Mutations in a minibinder directed at a DUF2059 domain-containing protein

The target was a DUF2059 domain-containing protein from bacterial candidate phyla, possibly a single domain of a longer chain. The site was mostly helical, with hydrophobic side chains lying among charged ones.

Target sequence: MDIDYSKIEAELVEELALAGLPQPKREELLGKMLEALLKRIFMDTMERLGEKGMTEYESLIETEPSEAAVGKFLEEHIPNYGAFVQDIVDQFKKDIKAVAA

Starting binder, 70 residues: EEEERLDRDLENDLKSERLEFFLLRLMGSQDEKMRRLNGRRFDRTRDLSDTFDDFRRFFRDFFGDDDDDD

Structure prediction before any mutation:
């Protein structure tokens, strides 16, 4: 999965014009944005998995799996998971840009 | 020049306040959604918030920073 977290952070700074904020405030807002984004990705993933998929995911996590094993599980249940996540990221950025305008 | 600087400072303050308010409301809405998802589960001894914490660690590692933190 090719999600570049540093790129998303940089895009938020540029697209929302956050460079003019004091660094502590900018970092605080970015942290909240990324947390909200990750939580959105999680909840949409769980909804797509459904009740059975959520149970299987939780069972997998209890085995302390590798990153590759988790990625394989997600791709098996949500084909083209990278695109699924990217769509969420794109919509999140649109929502936030509308507020910052 | 000074008026332009003050205008930019005001605009930045208003933007910051709008973003903070939006994020506060969004986080509250997400908490409500999390509760609804958690209520759909048969076994409630493990909370979805715990599952999200595990997911958060996976996503940090998955995004490709391989440096280990102790």
């Amino acid at each position: 999965m090719d999600i570049d977290y540093s790129k998303i952070e940089a895009e938020l700074v540029e697209e929302l014009a956050l460079a003019g904020l004091p660094q502590p405030k900018r970092e605080e807002l970015l942290g909240k944005m990324l947390e909200a984004l990750l939580k959105r990705i999680f909840m949409d993933t769980m909804e797509r998995l459904g009740e059975k998929g959520m149970t299987e995911y939780e069972s997998l996590i209890e085995t302390e799996p590798s990153e590759a094993a988790v990625g394989k599980f997600l791709e098996e249940h949500i084909p083209n998971y990278g695109a699924f996540v990217q769509d969420i990221v794109d919509q999140f950025k649109k929502d936030i840009k509308a507020v910052a305008a | 020049e000074e008026e332009e600087r003050l205008d930019r400072d005001l605009e930045n303050d208003l933007k910051s306040e709008r973003l903070e308010f939006f994020l506060l409301r969004l986080m509250g809405s997400q908490d409500e959604k999390m509760r609804r998802l958690n209520g759909r589960r048969f076994d409630r001894t493990r909370d979805l918030s715990d599952t999200f914490d595990d997911f958060r660690r996976f996503f940090r590692d998955f995004f490709g920073d391989d440096d280990d933190d102790d």

Binder helix 1 initially ran from target L29, M33, I96 and V99 toward target K39 and M43. A loop near target E58 led into helix 2, which lay against target L38, I41 and F42. All structures and binding outcomes described here were computed predictions, not measurements. Each variant was made from the template, the best design so far, and compared with it. All mutations were in the binder.

1. Mutation of Q to L at position 30, in helix 1, ranked higher and became the template. The glutamine had hydrogen-bonded to the backbone of target A36 and rested against A36, K39 and M43. Leucine gave up that bond and lay against target K39, R40 and M43, while binder L26 reached target F92. Methionine and the long aliphatic stems of lysine and arginine probably suited a nonpolar neighbour.

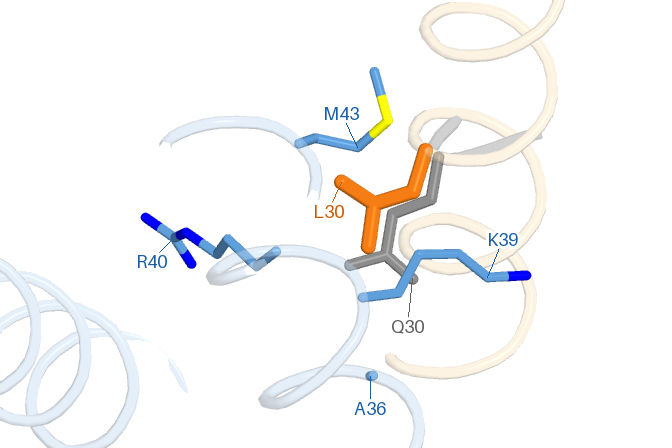
Q to L at position 30 with target A36, K39, R40 and M43, the old side chain in gray, the new in orange and target residues in blue. Each close-up shows one of several predicted models, with close polar atoms joined by dashes; some don't hold up in repeat predictions, and the text doesn't count them.

2. Changing F to I at position 63, in helix 2, left the ranking about the same, and the template was kept. Phenylalanine had no stable contact in this template, whereas isoleucine touched target E35. A hydrocarbon beside a charged side chain presumably added little.

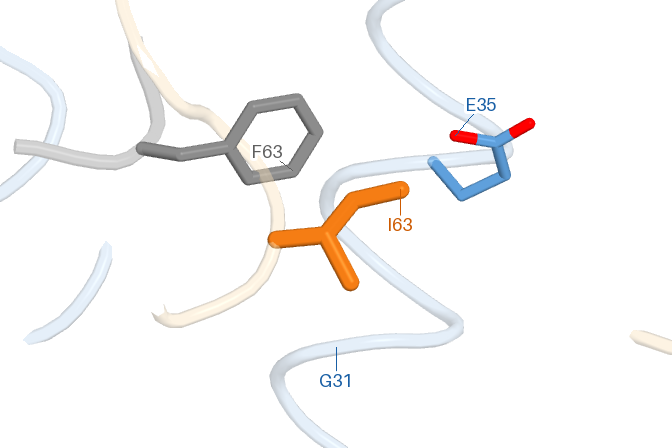
F to I at position 63 with target G31 and E35, the old binder laid onto the new pose.

3. A variant combining S to A at position 16, K to Q at position 33 and F to R at position 58 ranked higher, and all three were carried forward. In helix 1, alanine settled against target L21, which serine had only grazed, and glutamine kept target M43 but lost the lysine's salt bridges to D44 and E47. In helix 2, arginine retained packing against target E67 and V70, adding a salt bridge to E67 and a hydrogen bond to the P65 backbone. This charge pairing plausibly helped, although no mutation was isolated.

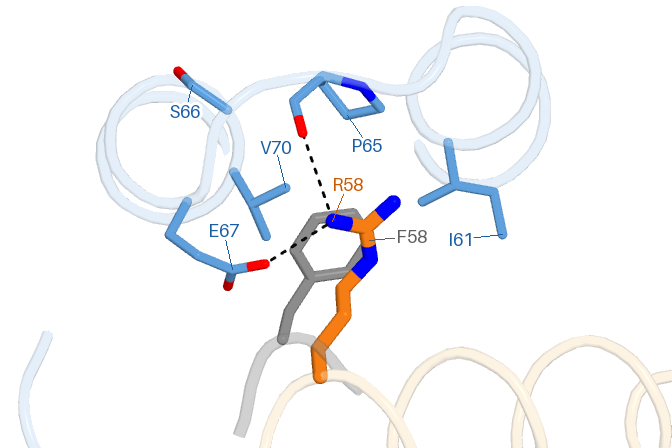
F to R at position 58 with target I61, P65, S66, E67 and V70.

4. With F to A at position 52, in helix 2, the design ranked lower. The ring had spanned target E35, L38, K39 and F42, of which alanine reached only F42. Binder R56 also lost its salt bridge to target E35. A methyl group was probably too small to cover this largely nonpolar patch.

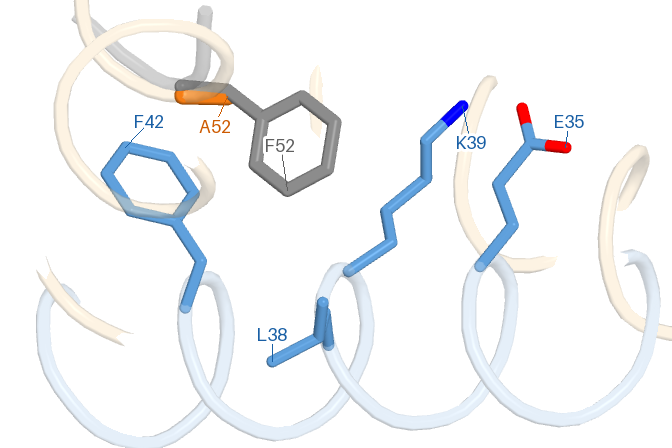
F to A at position 52 with target E35, L38, K39 and F42.

5. The loop mutation F to R at position 42 ranked about level with the template and was not adopted. Both residues hydrogen-bonded to target E51 through their own backbone, which may explain why such different side chains were tolerated.

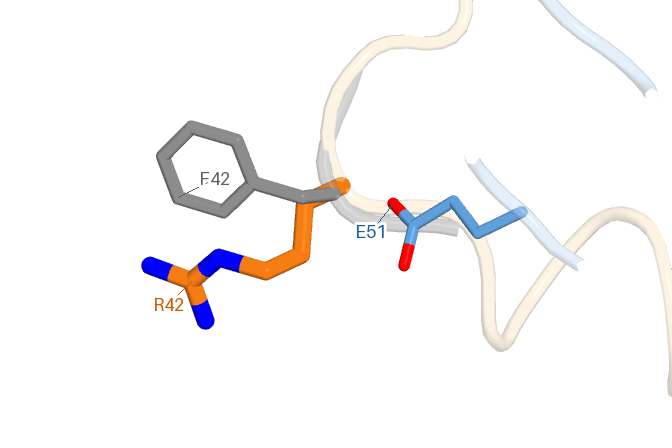
F to R at position 42 with target E51.

6. Together, M to Y at position 27, L to I at position 48 and R to Y at position 56 ranked lower. In helix 1, Y27 kept the methionine's contacts and added hydrogen bonds to target E35 and the K32 backbone. In helix 2, I48 traded target M46 and M54 for F42, and Y56 stayed against target E35 and L38 without the arginine's salt bridge. The new hydrogen bonds apparently did not offset the other changes.

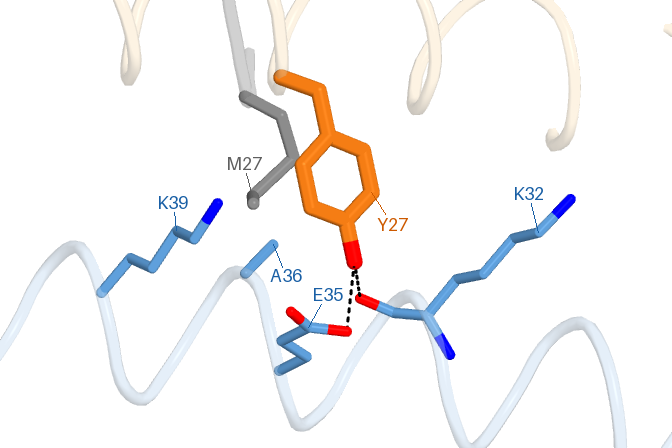
M to Y at position 27 with target K32, E35, A36 and K39.

7. The combination of R to F at position 18, F to M at position 52 and F to M at position 62 ranked lower. In helix 1, R18 had hydrogen-bonded to the backbone of target V99, A100 and A101, which a phenylalanine side chain cannot do. In helix 2, M52 kept target K39 and F42 but lost E35 and L38, while position 62 moved from target D2 to M1. The losses at either 18 or 52 could have explained the result.

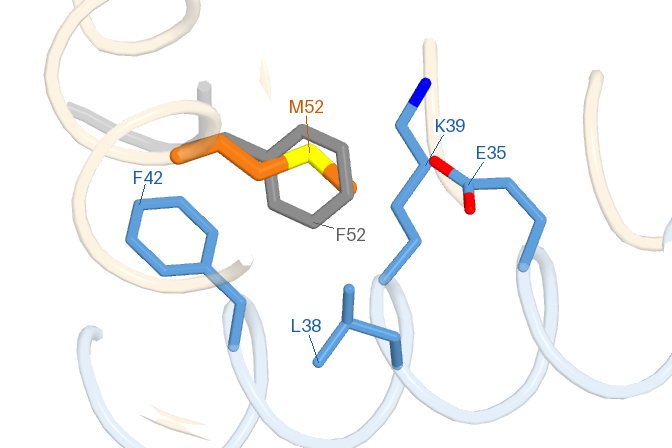
F to M at position 52 with target E35, L38, K39 and F42.

8. Pairing L to Y at position 37, in helix 1, with R to Q at position 41, in the loop, gave a variant that ranked lower. Tyrosine retained target M43 and M54 but lost M46 and E47. Glutamine only brushed target E51, giving up the arginine's packing against target M54 and salt bridge to E58. Poorer fit, lost charge or both may have been responsible.

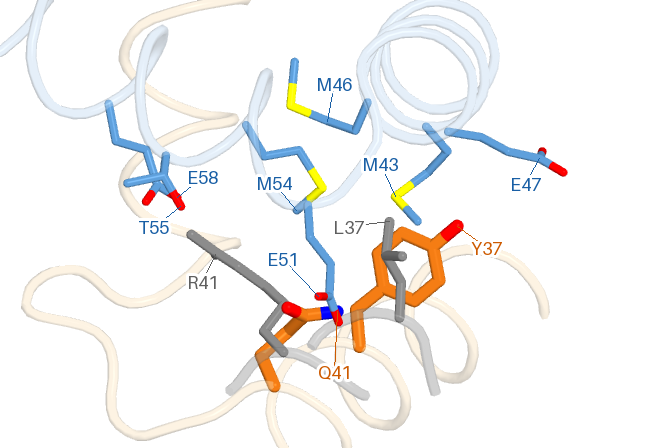
L to Y at position 37 and R to Q at position 41 with target M43, M46, E47, E51, M54 and E58.

9. The ranking hardly moved after A to Q at position 16 and D to S at position 54, so the template stood. Glutamine contacted target K25 instead of L21, and binder E20 lost its salt bridge to that lysine. In helix 2, serine scarcely reached target I61, where aspartate had rested. These contacts were perhaps minor, or were balanced by a new salt bridge from binder R41 to target E51.

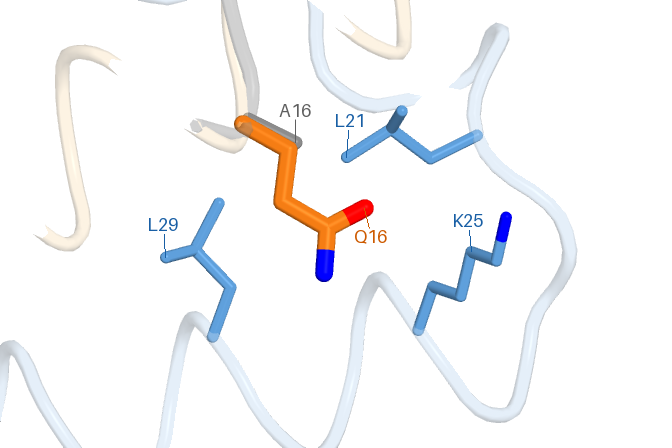
A to Q at position 16 with target L21, K25 and L29.

10. A variant carrying F to N at position 22, L to S at position 30 and F to L at position 42 ranked lower. In helix 1, asparagine replaced ring packing against target I96 and V99 with a hydrogen bond to the I96 backbone, and serine kept target K39 but lost R40. The loop's backbone bond to target E51 also disappeared. Reduced hydrophobic coverage was a likely cause, though the effects could not be separated.

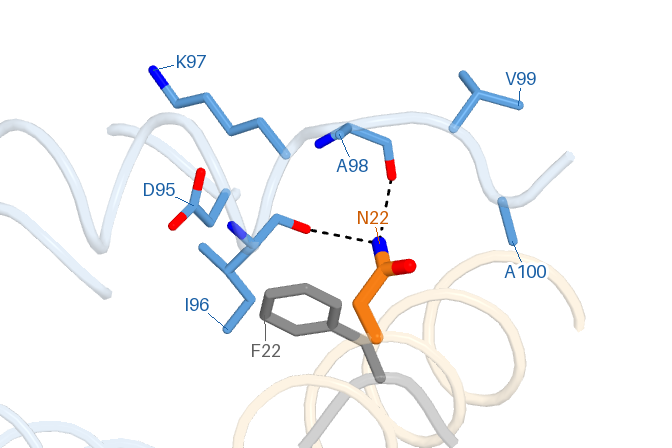
F to N at position 22 with target D95, I96, V99 and A100.

11. With E to N at position 2 and F to Q at position 59, the design ranked higher and became the template. Position 2, in helix 1, had no lasting contact before or after. In helix 2, phenylalanine had lain against target M1, I3 and L38; glutamine kept L38 and both touched and hydrogen-bonded to target Y5. An amide may have suited that tyrosine, but removing a negative charge near an acidic target could also have helped.

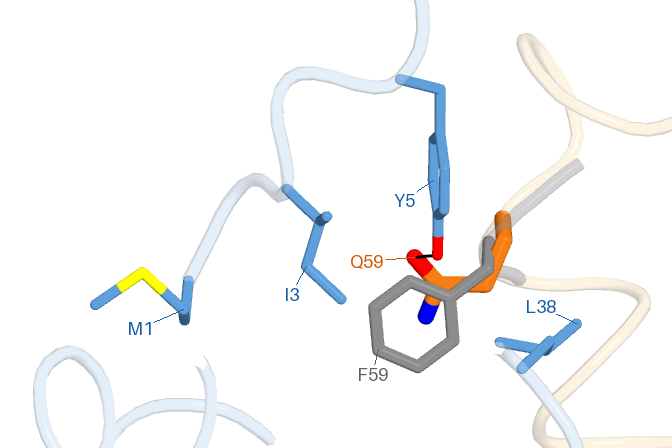
F to Q at position 59 with target M1, I3, Y5 and L38.

12. Mutation of F to P at position 55, within helix 2, ranked lower. Phenylalanine had covered target L38, I41 and F42, whereas proline touched only target Y5, in a shifted pose. Proline removed the aromatic surface and, lacking a backbone amide hydrogen, probably also disturbed the helix.

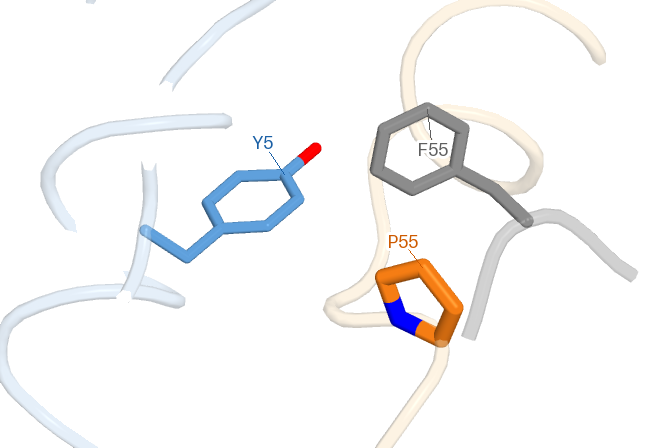
F to P at position 55 with target Y5, the old binder laid onto the new pose.

13. Combining F to L at position 42 with F to D at position 52 produced a variant that ranked far lower. The binder shifted, and neither new residue held a contact. The loop lost its backbone bond to target E51, and position 52 left target L38, K39 and F42. The cost of burying a carboxylate there would fit the alanine result in variant 4, although the loop mutation may have contributed.

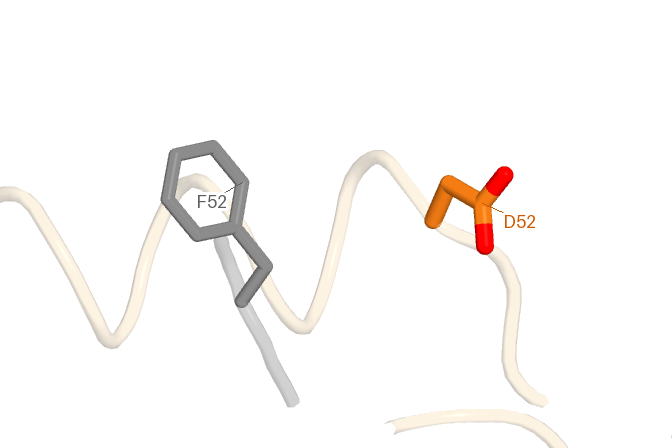
F to D at position 52, the old binder laid onto the new pose, with no target residue near enough to draw.

14. The set K to E at position 15, R to Y at position 46 and Q to E at position 59 ranked far lower. In the template, K15 of helix 1 had bonded to the backbone of target L16 and A17, loop residue R46 had lain against target E58 and I61, and binder Q59 had bonded to target Y5. The variant could not be placed reliably, so its contacts were unknown. Each mutation made the binder more negative, which may have caused repulsion from the acidic target.

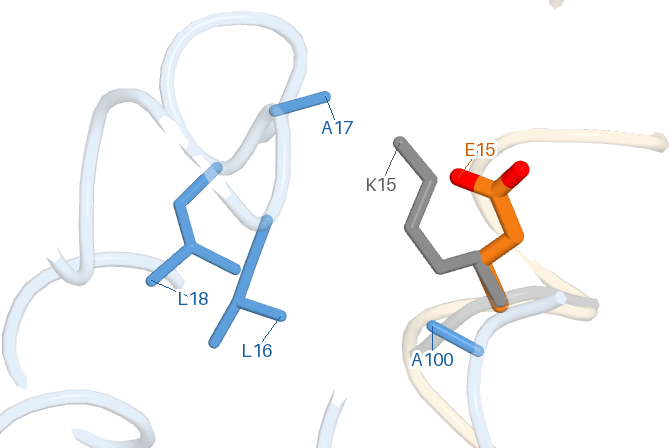
K to E at position 15 with target L16, A17, L18 and A100.

15. On its own, F to M at position 62 ranked about the same and was not retained. Methionine preserved the ring's contacts with target Y5, L34 and L38, losing only E35. A flexible hydrophobic side chain seemed sufficient at this end of helix 2.

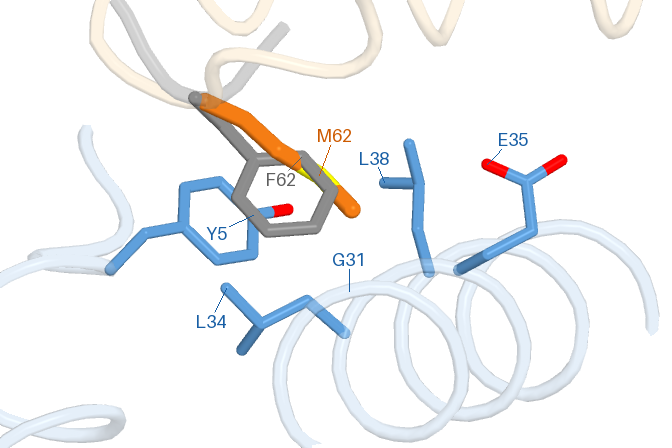
F to M at position 62 with target Y5, L34, E35 and L38.

16. After L to K at position 37, F to Y at position 52 and R to I at position 58, the design ranked lower. Lysine formed a salt bridge to target E47 and tyrosine a hydrogen bond to target E35, each preserving most or all of the earlier packing. Isoleucine kept only target V70, losing the bonds to P65 and E67. That loss was a plausible cause, as was the cost of partly burying new polar groups.

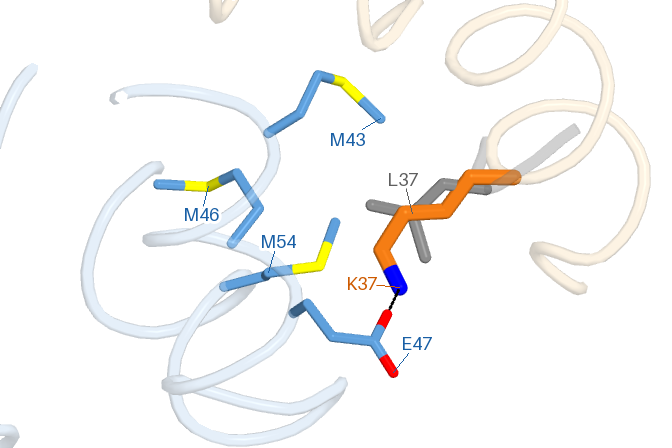
L to K at position 37 with target M43, M46, E47 and M54.

17. The pair E to S at position 1, at the N terminus, and D to N at position 47, in the loop, ranked higher and entered the template. Neither position made a persistent contact before or after, so direct contacts did not explain the gain. Elsewhere, binder R46 gained a salt bridge to target E62, and binder L19 reached target V99. Removing negative charge may have eased long-range repulsion.

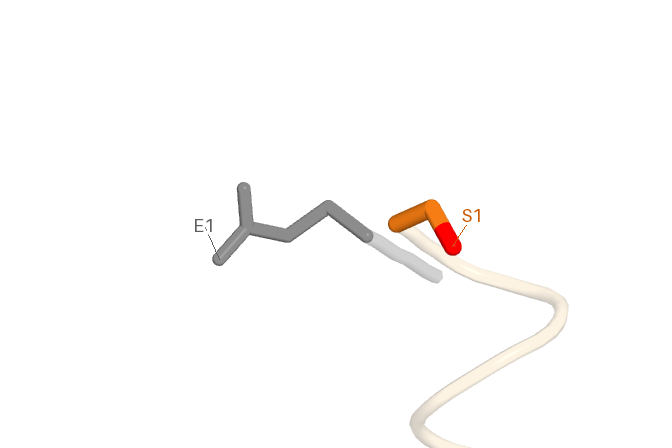
E to S at position 1, with no target residue near enough to draw.

18. Changing M to I at position 27 left the rank essentially unaltered, and the template was kept. Isoleucine retained target E35 and A36 and exchanged K39 for K32. Gains and losses elsewhere along helix 1 appeared to cancel.

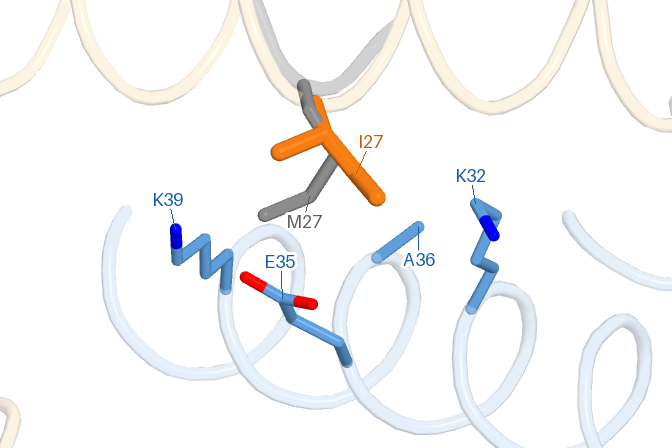
M to I at position 27 with target K32, E35, A36 and K39.

19. A variant with M to Y at position 34, R to K at position 41 and D to M at position 54 ranked far lower. In helix 1, tyrosine kept target M43 but lost K39 and F42. Lysine preserved the salt bridge to target E58 but not the arginine's contacts with target E51, M54 and T55. Position 54 still touched target I61. An ill-fitting ring or the loss of arginine's broader bonding reach could each have contributed.

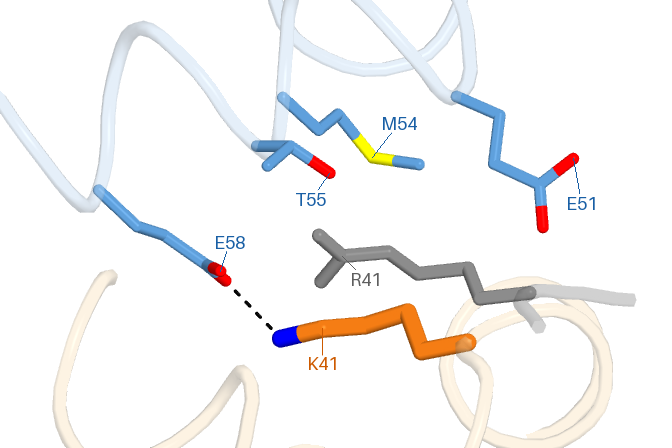
R to K at position 41 with target E51, M54, T55 and E58.

The best design was variant 17, which ranked far higher than the starting binder and had a confidently predicted interface. Its new residues were S1, N2, A16, L30, Q33, N47, R58 and Q59.

Final binder: SNEERLDRDLENDLKAERLEFFLLRLMGSLDEQMRRLNGRRFDRTRNLSDTFDDFRRRQRDFFGDDDDDD

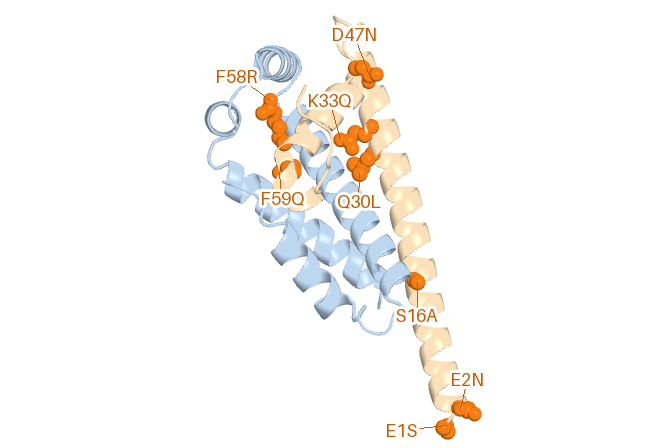
The final complex, with the target in pale blue, the binder in pale orange and side chains that differ from the start as orange spheres.

The predictions favored a hydrophobic core shared between the two binder helices. Single mutations supported leucine at position 30, against the stems of target K39 and R40, and phenylalanine at 52 and 55, over target L38 and F42. Combined mutations suggested, less firmly, keeping binder F22 against target I96 and V99, and binder M34 and L37 around target M43.

Around that core, the predictions favored arginine at binder positions 41, 46 and 58, beside the target's glutamate-rich stretch, and hydrogen-bond donors at 15 and 18, facing target backbone. They also favored glutamine at 59, near target Y5, and fewer acidic residues even away from the interface. All of these preferences rested on grouped mutations. Binder positions 27, 62 and 63 accepted the aliphatic replacements tested singly. For predicted binding, the changes to avoid were shrinking or charging the core side chains, placing proline in helix 2, giving up the arginine contacts and adding negative charge.